Designing a Minibinder for a Peptidase A2 Domain-Containing Protein

The target is a peptidase A2 domain-containing protein from unclassified Candidatus Micrarchaeota.

Target sequence: MQYTPYLDNETRKRVTRPVIEVVIEHLGKPIPPTLGLVDSGSECTVFNAEFGDAIGIPVERGTKKSISGVKGAIDCYPHEVTIKFLSGKHAKEIKTKIMFSRDYKHPFVLLGRDIIFKLYEITFNDNEKKFVFKKFAP

Starting binder: MFYFFEEFLKFINKKMRRKFYKVYKKRIDAVKKYNESDDDDDDDEELLKLLQKYQAERIRLLKKFNNQ

A model of the two together, with the target as the first chain:
Amino acid sequence: MQYTPYLDNETRKRVTRPVIEVVIEHLGKPIPPTLGLVDSGSECTVFNAEFGDAIGIPVERGTKKSISGVKGAIDCYPHEVTIKFLSGKHAKEIKTKIMFSRDYKHPFVLLGRDIIFKLYEITFNDNEKKFVFKKFAP
Amino acid sequence: MFYFFEEFLKFINKKMRRKFYKVYKKRIDAVKKYNESDDDDDDDEELLKLLQKYQAERIRLLKKFNNQ
């Protein structure tokens, strides 16, 4: 079974970055939908710690982990959240740990290989500036 | 498509819904304007600054609502 690509309903024009909407929630408190960059070069899923603050997560009480990046290491704190991707019949909702960081200020949250890449087969067509999600069979 | 935003608004009181919608629409309009222009590296930096501003405002509004 195959499902409709998420991206083609929102933007029909050139898109320079593989960006989707994502939501996290903690104890029934959701953030407003935010933009996430789909990045196969990242091992982790990383959110600005201010999101954690806003939904009642005691960010620094998590076990500190240092994650290496192009501009050096950033300090991250893992916390369990419910994270939601896509909508409709292709939507996935999973309770899992993500990273929060005071050092990560980019407006796109980082969607790394630890979660979204384990839930979907993702095909990138850089020539057409498009990408497609397929749900893995159960 | 704004499926997640409509779901989010169900958790917000009526006074705050207008404020969240205003910031959300500004984000959508900014991305639309960027996608309609020919690419320029300077345009990417301006878009990122706007998105950072709107993200900060949405976080501020959420903190205000959750602390009521």

All structures and outcomes here are predicted rather than measured, so real binding may differ.

Problem: The binder's Met1 grazes the target's Glu21 and Ser87, and its Gln52 rests on target Pro107. How do M1W and Q52M compare with the starting binder, our first parent sequence?

Solution: The variant ranks lower, so the parent sequence stays. Trp1 meets target Tyr6 and Glu21, and Met52 spreads across target Lys105, His106 and Pro107. These added contacts do not explain the drop.

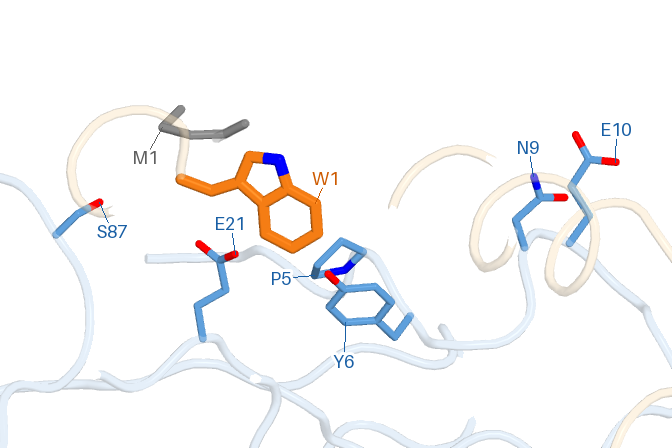
M1W near target Tyr6, Glu21 and Ser87, with the old side chain gray, the new one orange and target residues blue. Only one of the repeated predictions is pictured each time, with dashes for its possible hydrogen bonds; the description keeps to bonds found in a majority of the models.

Problem: Binder Phe2 has no lasting target contact, while Gln55, in the third helix, lies against target Phe51 and Pro107. What follows from F2S and Q55K?

Solution: This variant ranks higher and becomes the parent sequence. Ser2 hydrogen-bonds to target Glu21. Lys55 keeps the packing and adds hydrogen bonds to target Asn48 and the backbone of His106 and Pro107. The binder shifts, bringing its Tyr34 onto target Arg14 but losing some contacts, including its Lys63 salt bridge to target Glu50. The new hydrogen bonds may outweigh those losses.

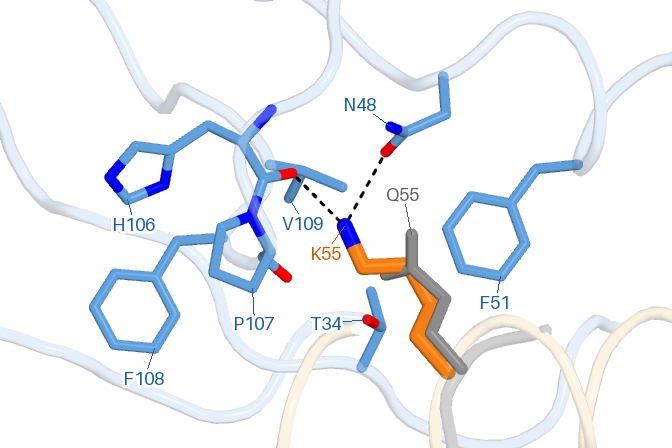
Q55K among target Asn48, Phe51, His106 and Pro107.

Problem: S2A and Y34F each remove a binder hydroxyl. With Ser2 bonded to target Glu21 and Tyr34 against target Arg14, what happens?

Solution: The pair ranks lower. Ala2 loses the hydrogen bond and Phe34 only brushes Arg14, suggesting that at least one hydroxyl helps beside these charged residues.

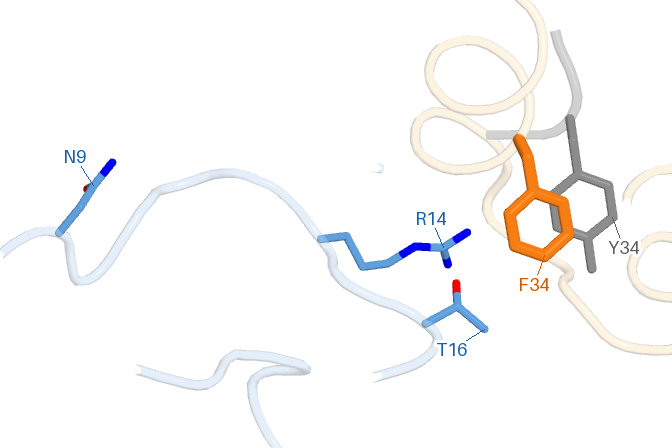
Y34F near target Asn9, Arg14 and Thr16.

Problem: Binder Phe4 nestles among target Glu21, Val23, Pro33, Lys84, Phe85 and Leu86, and Ile59 touches target Glu50 and Phe51. How do F4Y and I59R fare?

Solution: They rank far lower, and the binder cannot be reliably placed. Either a hydroxyl or a charge could be costly to bury against these largely nonpolar surfaces.

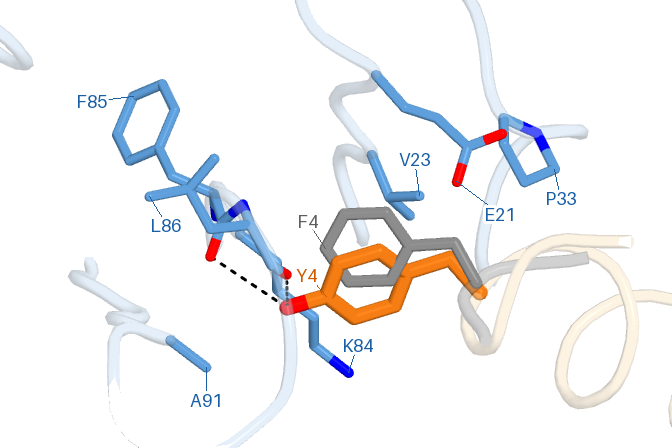
F4Y with target Glu21, Val23, Pro33 and Phe85.

Problem: Binder Gln52 sits on target Pro107, and Lys63 on target Ala54. What do Q52A and K63D do?

Solution: The result ranks lower. Both shorter side chains hardly reach their partners, and binder Tyr24 and Tyr34 lose their contacts with target Glu21 and Arg14. Asp63 may also be repelled by the target's nearby Glu50 and Asp53.

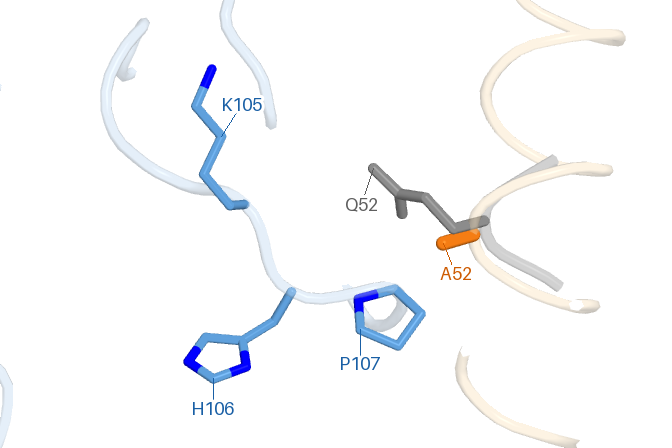
Q52A beside target Lys105, His106 and Pro107.

Problem: Binder Tyr3 leans on target Ser87, and Phe20 on target Pro32. What if Y3F and F20Y exchange their ring types?

Solution: The variant ranks far lower, with no dependable binding arrangement. Perhaps position 20 cannot accommodate a hydroxyl, or position 3 needs some polarity.

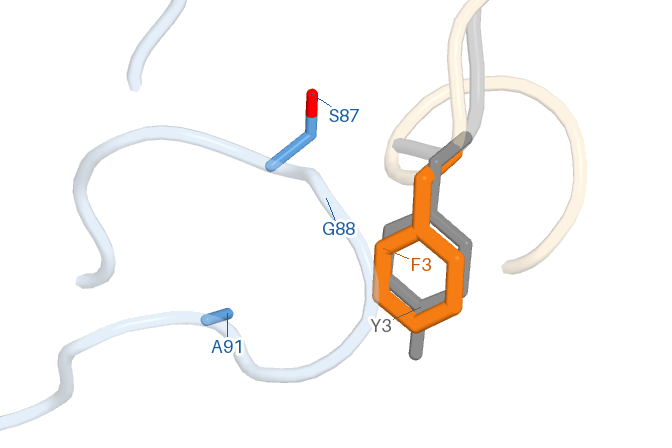
Y3F near target Ser87, Gly88 and Ala91.

Problem: Binder Asn35 skims target Glu10, while Leu51 contacts target Leu35 and Phe108. Where do N35S and L51V land?

Solution: They rank about level with the parent sequence, which is retained. Ser35 just grazes target Arg14, and Val51 meets target Pro107 and Phe108, apparently preserving enough hydrophobic contact.

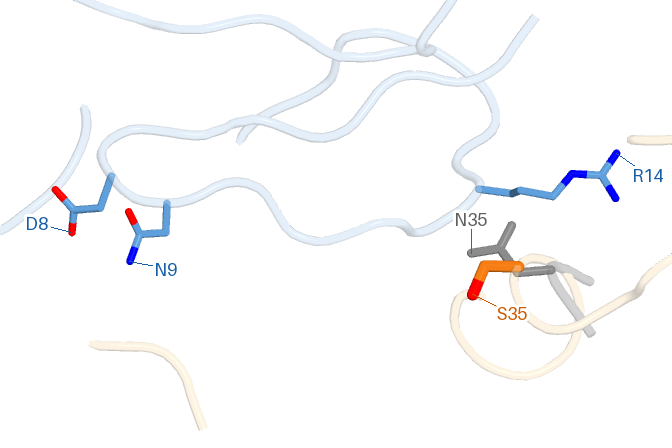
N35S near target Asp8, Asn9 and Arg14.

Problem: Y3E and K63R alter the binder residues touching target Ser87 and Ala54, respectively. How does the ranking respond?

Solution: It is essentially unchanged, and neither mutation is kept. Both contacts persist, while Glu3 adds a hydrogen bond to the target's Gly88 backbone and Arg63 a salt bridge to target Asp53. Water may compete for these bonds, limiting their value.

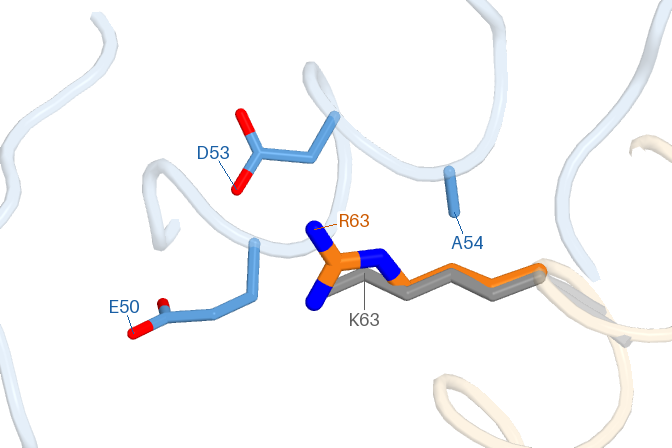
K63R beside target Glu50, Asp53 and Ala54.

Problem: Binder Phe8 covers target Pro30, Ile31, Pro32 and Pro33, whereas Asn35 scarcely reaches target Glu10. What comes of F8N and N35Q?

Solution: The design ranks far lower, and its placement becomes uncertain. Small, polar asparagine is probably a poor substitute for a ring on this proline-rich loop.

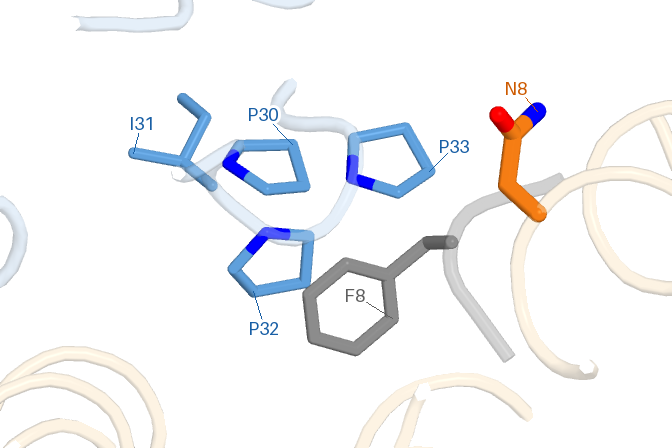
F8N laid onto the parent sequence's pose, beside target Pro30 through Pro33.

Problem: Binder Phe11 rests on target Lys29 and Pro30. What happens when F11Y accompanies N35Q, at the position skimming target Glu10?

Solution: The combination ranks higher and is the new parent sequence. Tyr11 keeps both contacts, and the longer Gln35 reaches target Pro5. Either could contribute. Since N35Q is acceptable here, F8N likely caused the previous drop.

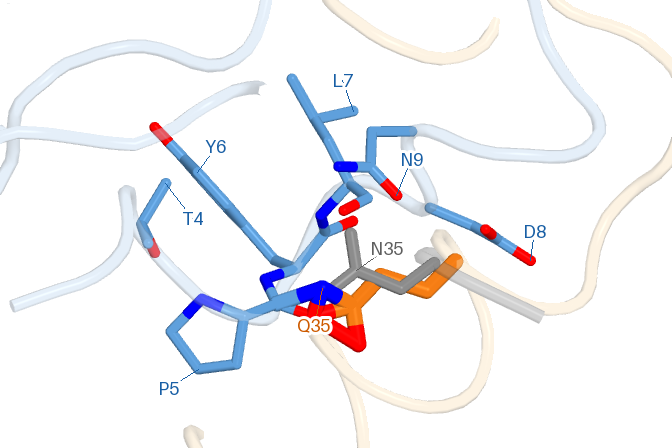
N35Q near target Thr4 through Asn9.

Problem: Binder Phe5 lies on target Pro33, and Leu51 on target Phe108. How do the hydrophobic swaps F5L and L51M compare?

Solution: Together they rank far lower. Met51 still contacts Phe108, but Leu5 nearly loses Pro33. Aromatic rings stack well on proline, so the missing ring is a plausible cause.

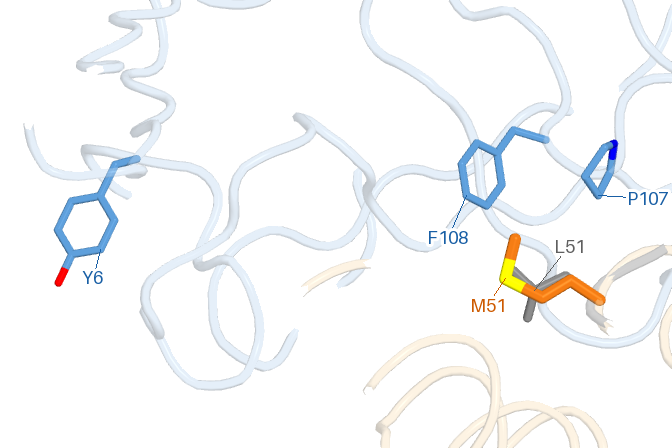
L51M near target Tyr6, Pro107 and Phe108.

Problem: F5Y changes the binder ring on target Pro33, and Q35V replaces the glutamine on target Pro5. What is the effect?

Solution: This variant ranks far lower. Tyr5 stays on Pro33, but Val35 makes no lasting contact. Hydrogen bonds from binder Tyr24 to target Glu21 and from binder Arg27 to the target's Pro33 backbone disappear. The added hydroxyl may disturb that region, or the shorter valine may be responsible.

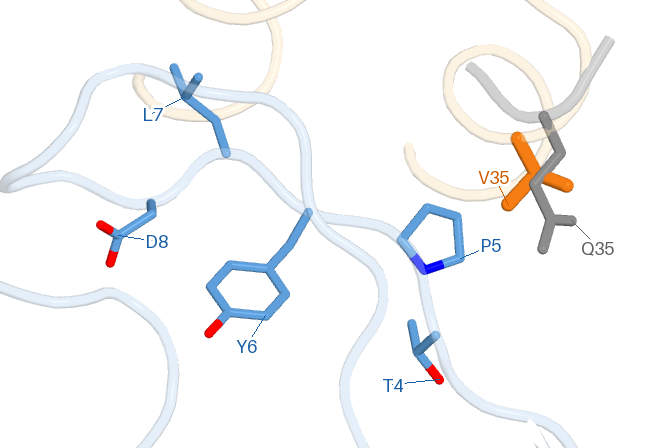
Q35V near target Thr4 through Asp8.

Problem: Binder Asp40, in a loop, has no regular partner on the target, and Lys63 touches target Ala54. What about D40E with K63R?

Solution: The ranking holds about steady, and the parent sequence stays. Glu40 only brushes target Arg14, and Arg63 remains on Ala54. Both mutations conserve charge, which may explain the tolerance.

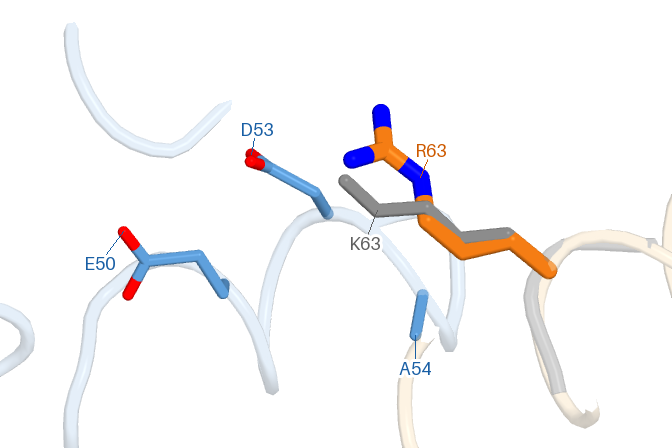
K63R with target Glu50, Asp53 and Ala54.

Problem: Binder Tyr11 contacts target Lys29 and Pro30, and the backbone of binder Asp39 hydrogen-bonds to target Arg14. How do Y11W and D39Q perform?

Solution: They rank lower. Trp11 keeps its packing and bonds to the target's Gly28 backbone, while Gln39 lies on target Thr16 instead. Binder Tyr24 loses its bond to target Glu21, which may matter, as may removing a negative charge near Arg14.

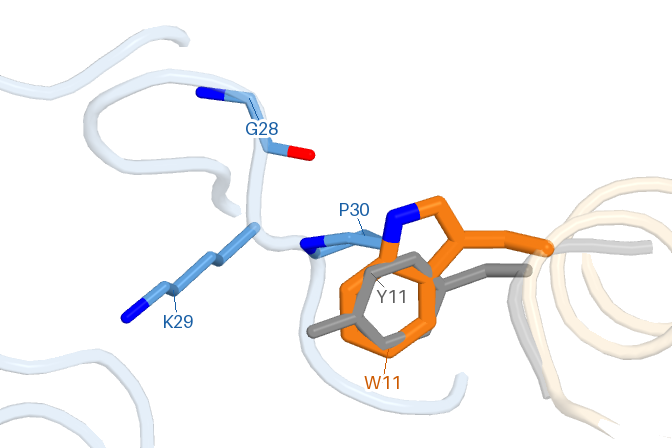
Y11W beside target Gly28, Lys29 and Pro30.

Problem: Binder Phe8 spans target Pro30 through Pro33. Binder Arg27 forms a salt bridge with target Glu21, bonds to the Pro33 backbone and touches Leu35. What results from F8Y and R27N?

Solution: The pair ranks far lower. Tyr8 covers the same loop, but Asn27 only grazes target Leu35, and binder Tyr24 also lets go of Glu21. Losing this polar network is the likelier cause, though Tyr8 may contribute.

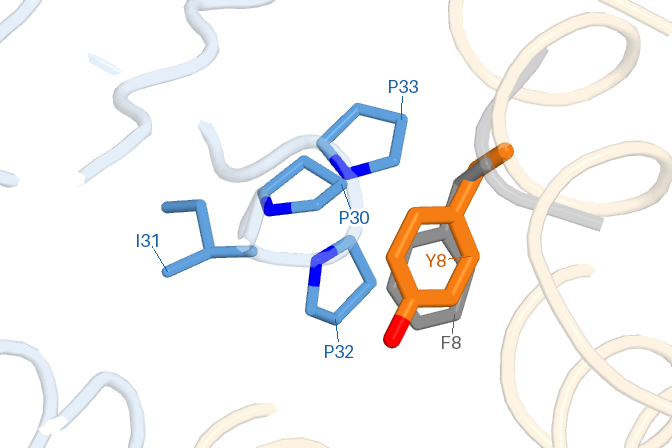
F8Y against target Pro30 through Pro33.

Problem: Binder Gln35 meets target Pro5, and Leu48 sits against target Pro107 and Phe108. Where do Q35V and L48R rank?

Solution: Far lower, with no trustworthy placement on the target. Arg48 would bring charge onto a hydrophobic patch near target Arg17. However, both variants containing Q35V drop sharply, so valine is also suspect.

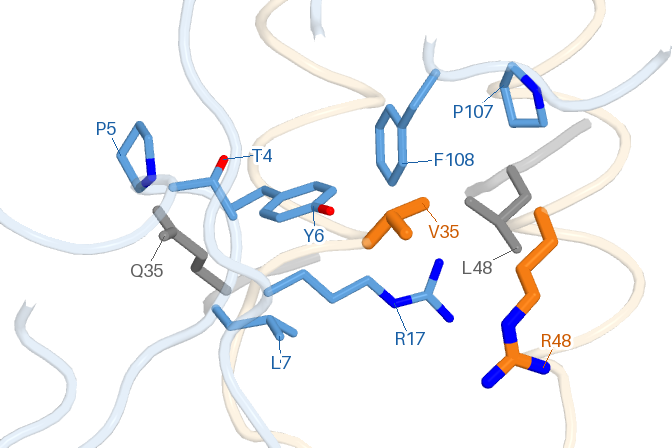
Q35V and L48R laid onto the parent sequence's pose, near target Pro5, Arg17, Pro107 and Phe108.

Problem: Binder Phe4 touches target Glu21, Val23, Pro33 and Lys84 through Leu86, while Ile28 makes no consistent target contact. What do F4L and I28Q bring?

Solution: The variant ranks higher and takes over as the parent sequence. Leu4 keeps only Glu21, Val23 and Pro33, and Gln28 lightly touches Glu21. Binder Phe20 now packs against target Pro32, binder Val31 meets target Leu35, and binder Tyr34 bonds to target Arg17. The smaller leucine may let the helices settle better, or glutamine may suit its polar surroundings.

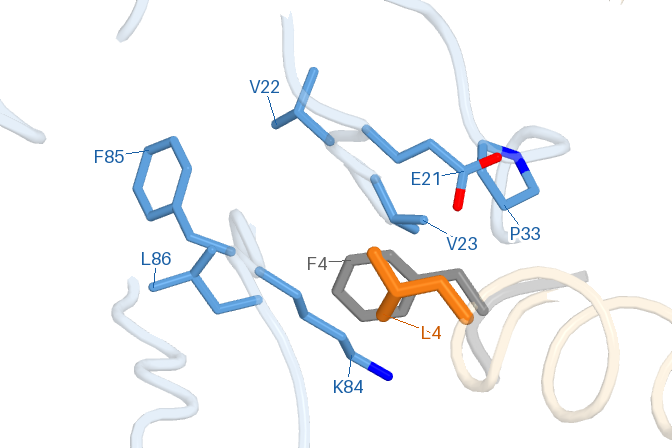
F4L with target Glu21, Val23, Pro33 and Phe85.

Problem: Binder Phe8 covers target Pro30 through Pro33, and Asp38 forms a salt bridge with target Arg14. How do F8Q and D38E fare?

Solution: They rank far lower. Gln8 reaches only Pro30 and Pro33, and Glu38 holds Arg14 through a backbone hydrogen bond instead. Binder Tyr11 also loses target Lys29. Every variant replacing Phe8 drops sharply, suggesting that this loop prefers a wholly nonpolar ring, although each carries a second mutation.

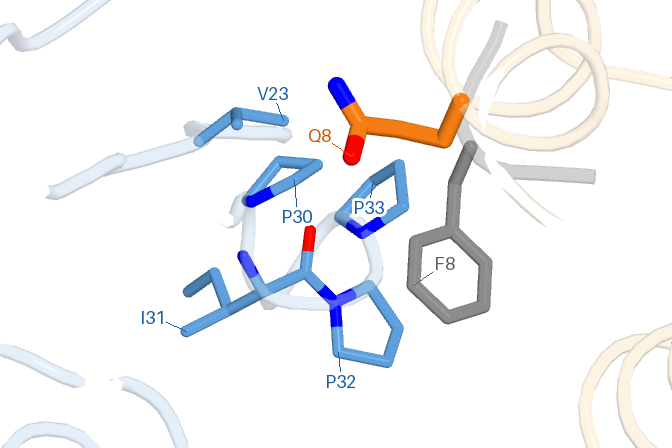
F8Q beside target Val23 and Pro30 through Pro33.

The best design carries F2S, F4L, F11Y, I28Q, N35Q and Q55K. It ranks far higher than the starting binder, and its interface is predicted with confidence.

Final binder: MSYLFEEFLKYINKKMRRKFYKVYKKRQDAVKKYQESDDDDDDDEELLKLLQKYKAERIRLLKKFNNQ

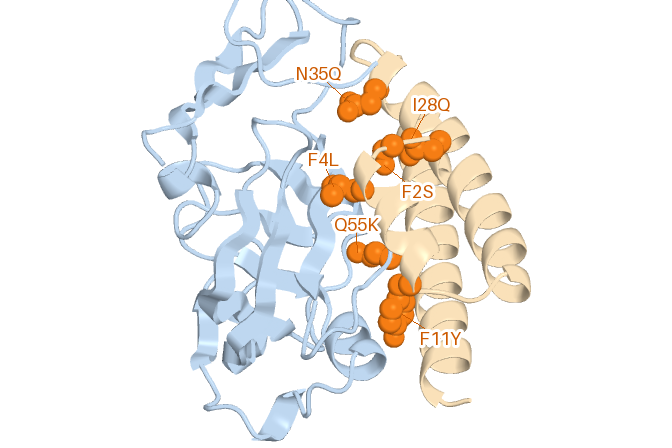
The final complex, with the target pale blue, the binder pale orange and side chains that differ from the start as orange spheres.

The predictions favor nonpolar cover for the target's Pro30 to Pro33 loop, from phenylalanines at binder positions 5, 8 and 20, flanked by Leu4 and Tyr11. They also favor hydrophobic binder residues at 48 and 51 against target Phe108, and at 59 against target Phe51.

Around these patches, the favored binder residues are polar. Ser2, Tyr24 and Arg27 engage target Glu21, and Lys55 bonds to target Asn48 and the backbone of His106 and Pro107. Tyr34, Asp38 and Asp44 meet target Arg14 or Arg17, while Gln35 now bonds to target Thr16 and the Arg17 backbone. Binder position 63 accepts lysine or arginine.

Because the mutations come in pairs, individual effects remain inferences. Still, the predictions argue against putting charge or hydroxyls into the nonpolar patches, shortening binder Arg27, or placing valine at binder position 35. Extra contacts alone do not reliably raise a design's rank.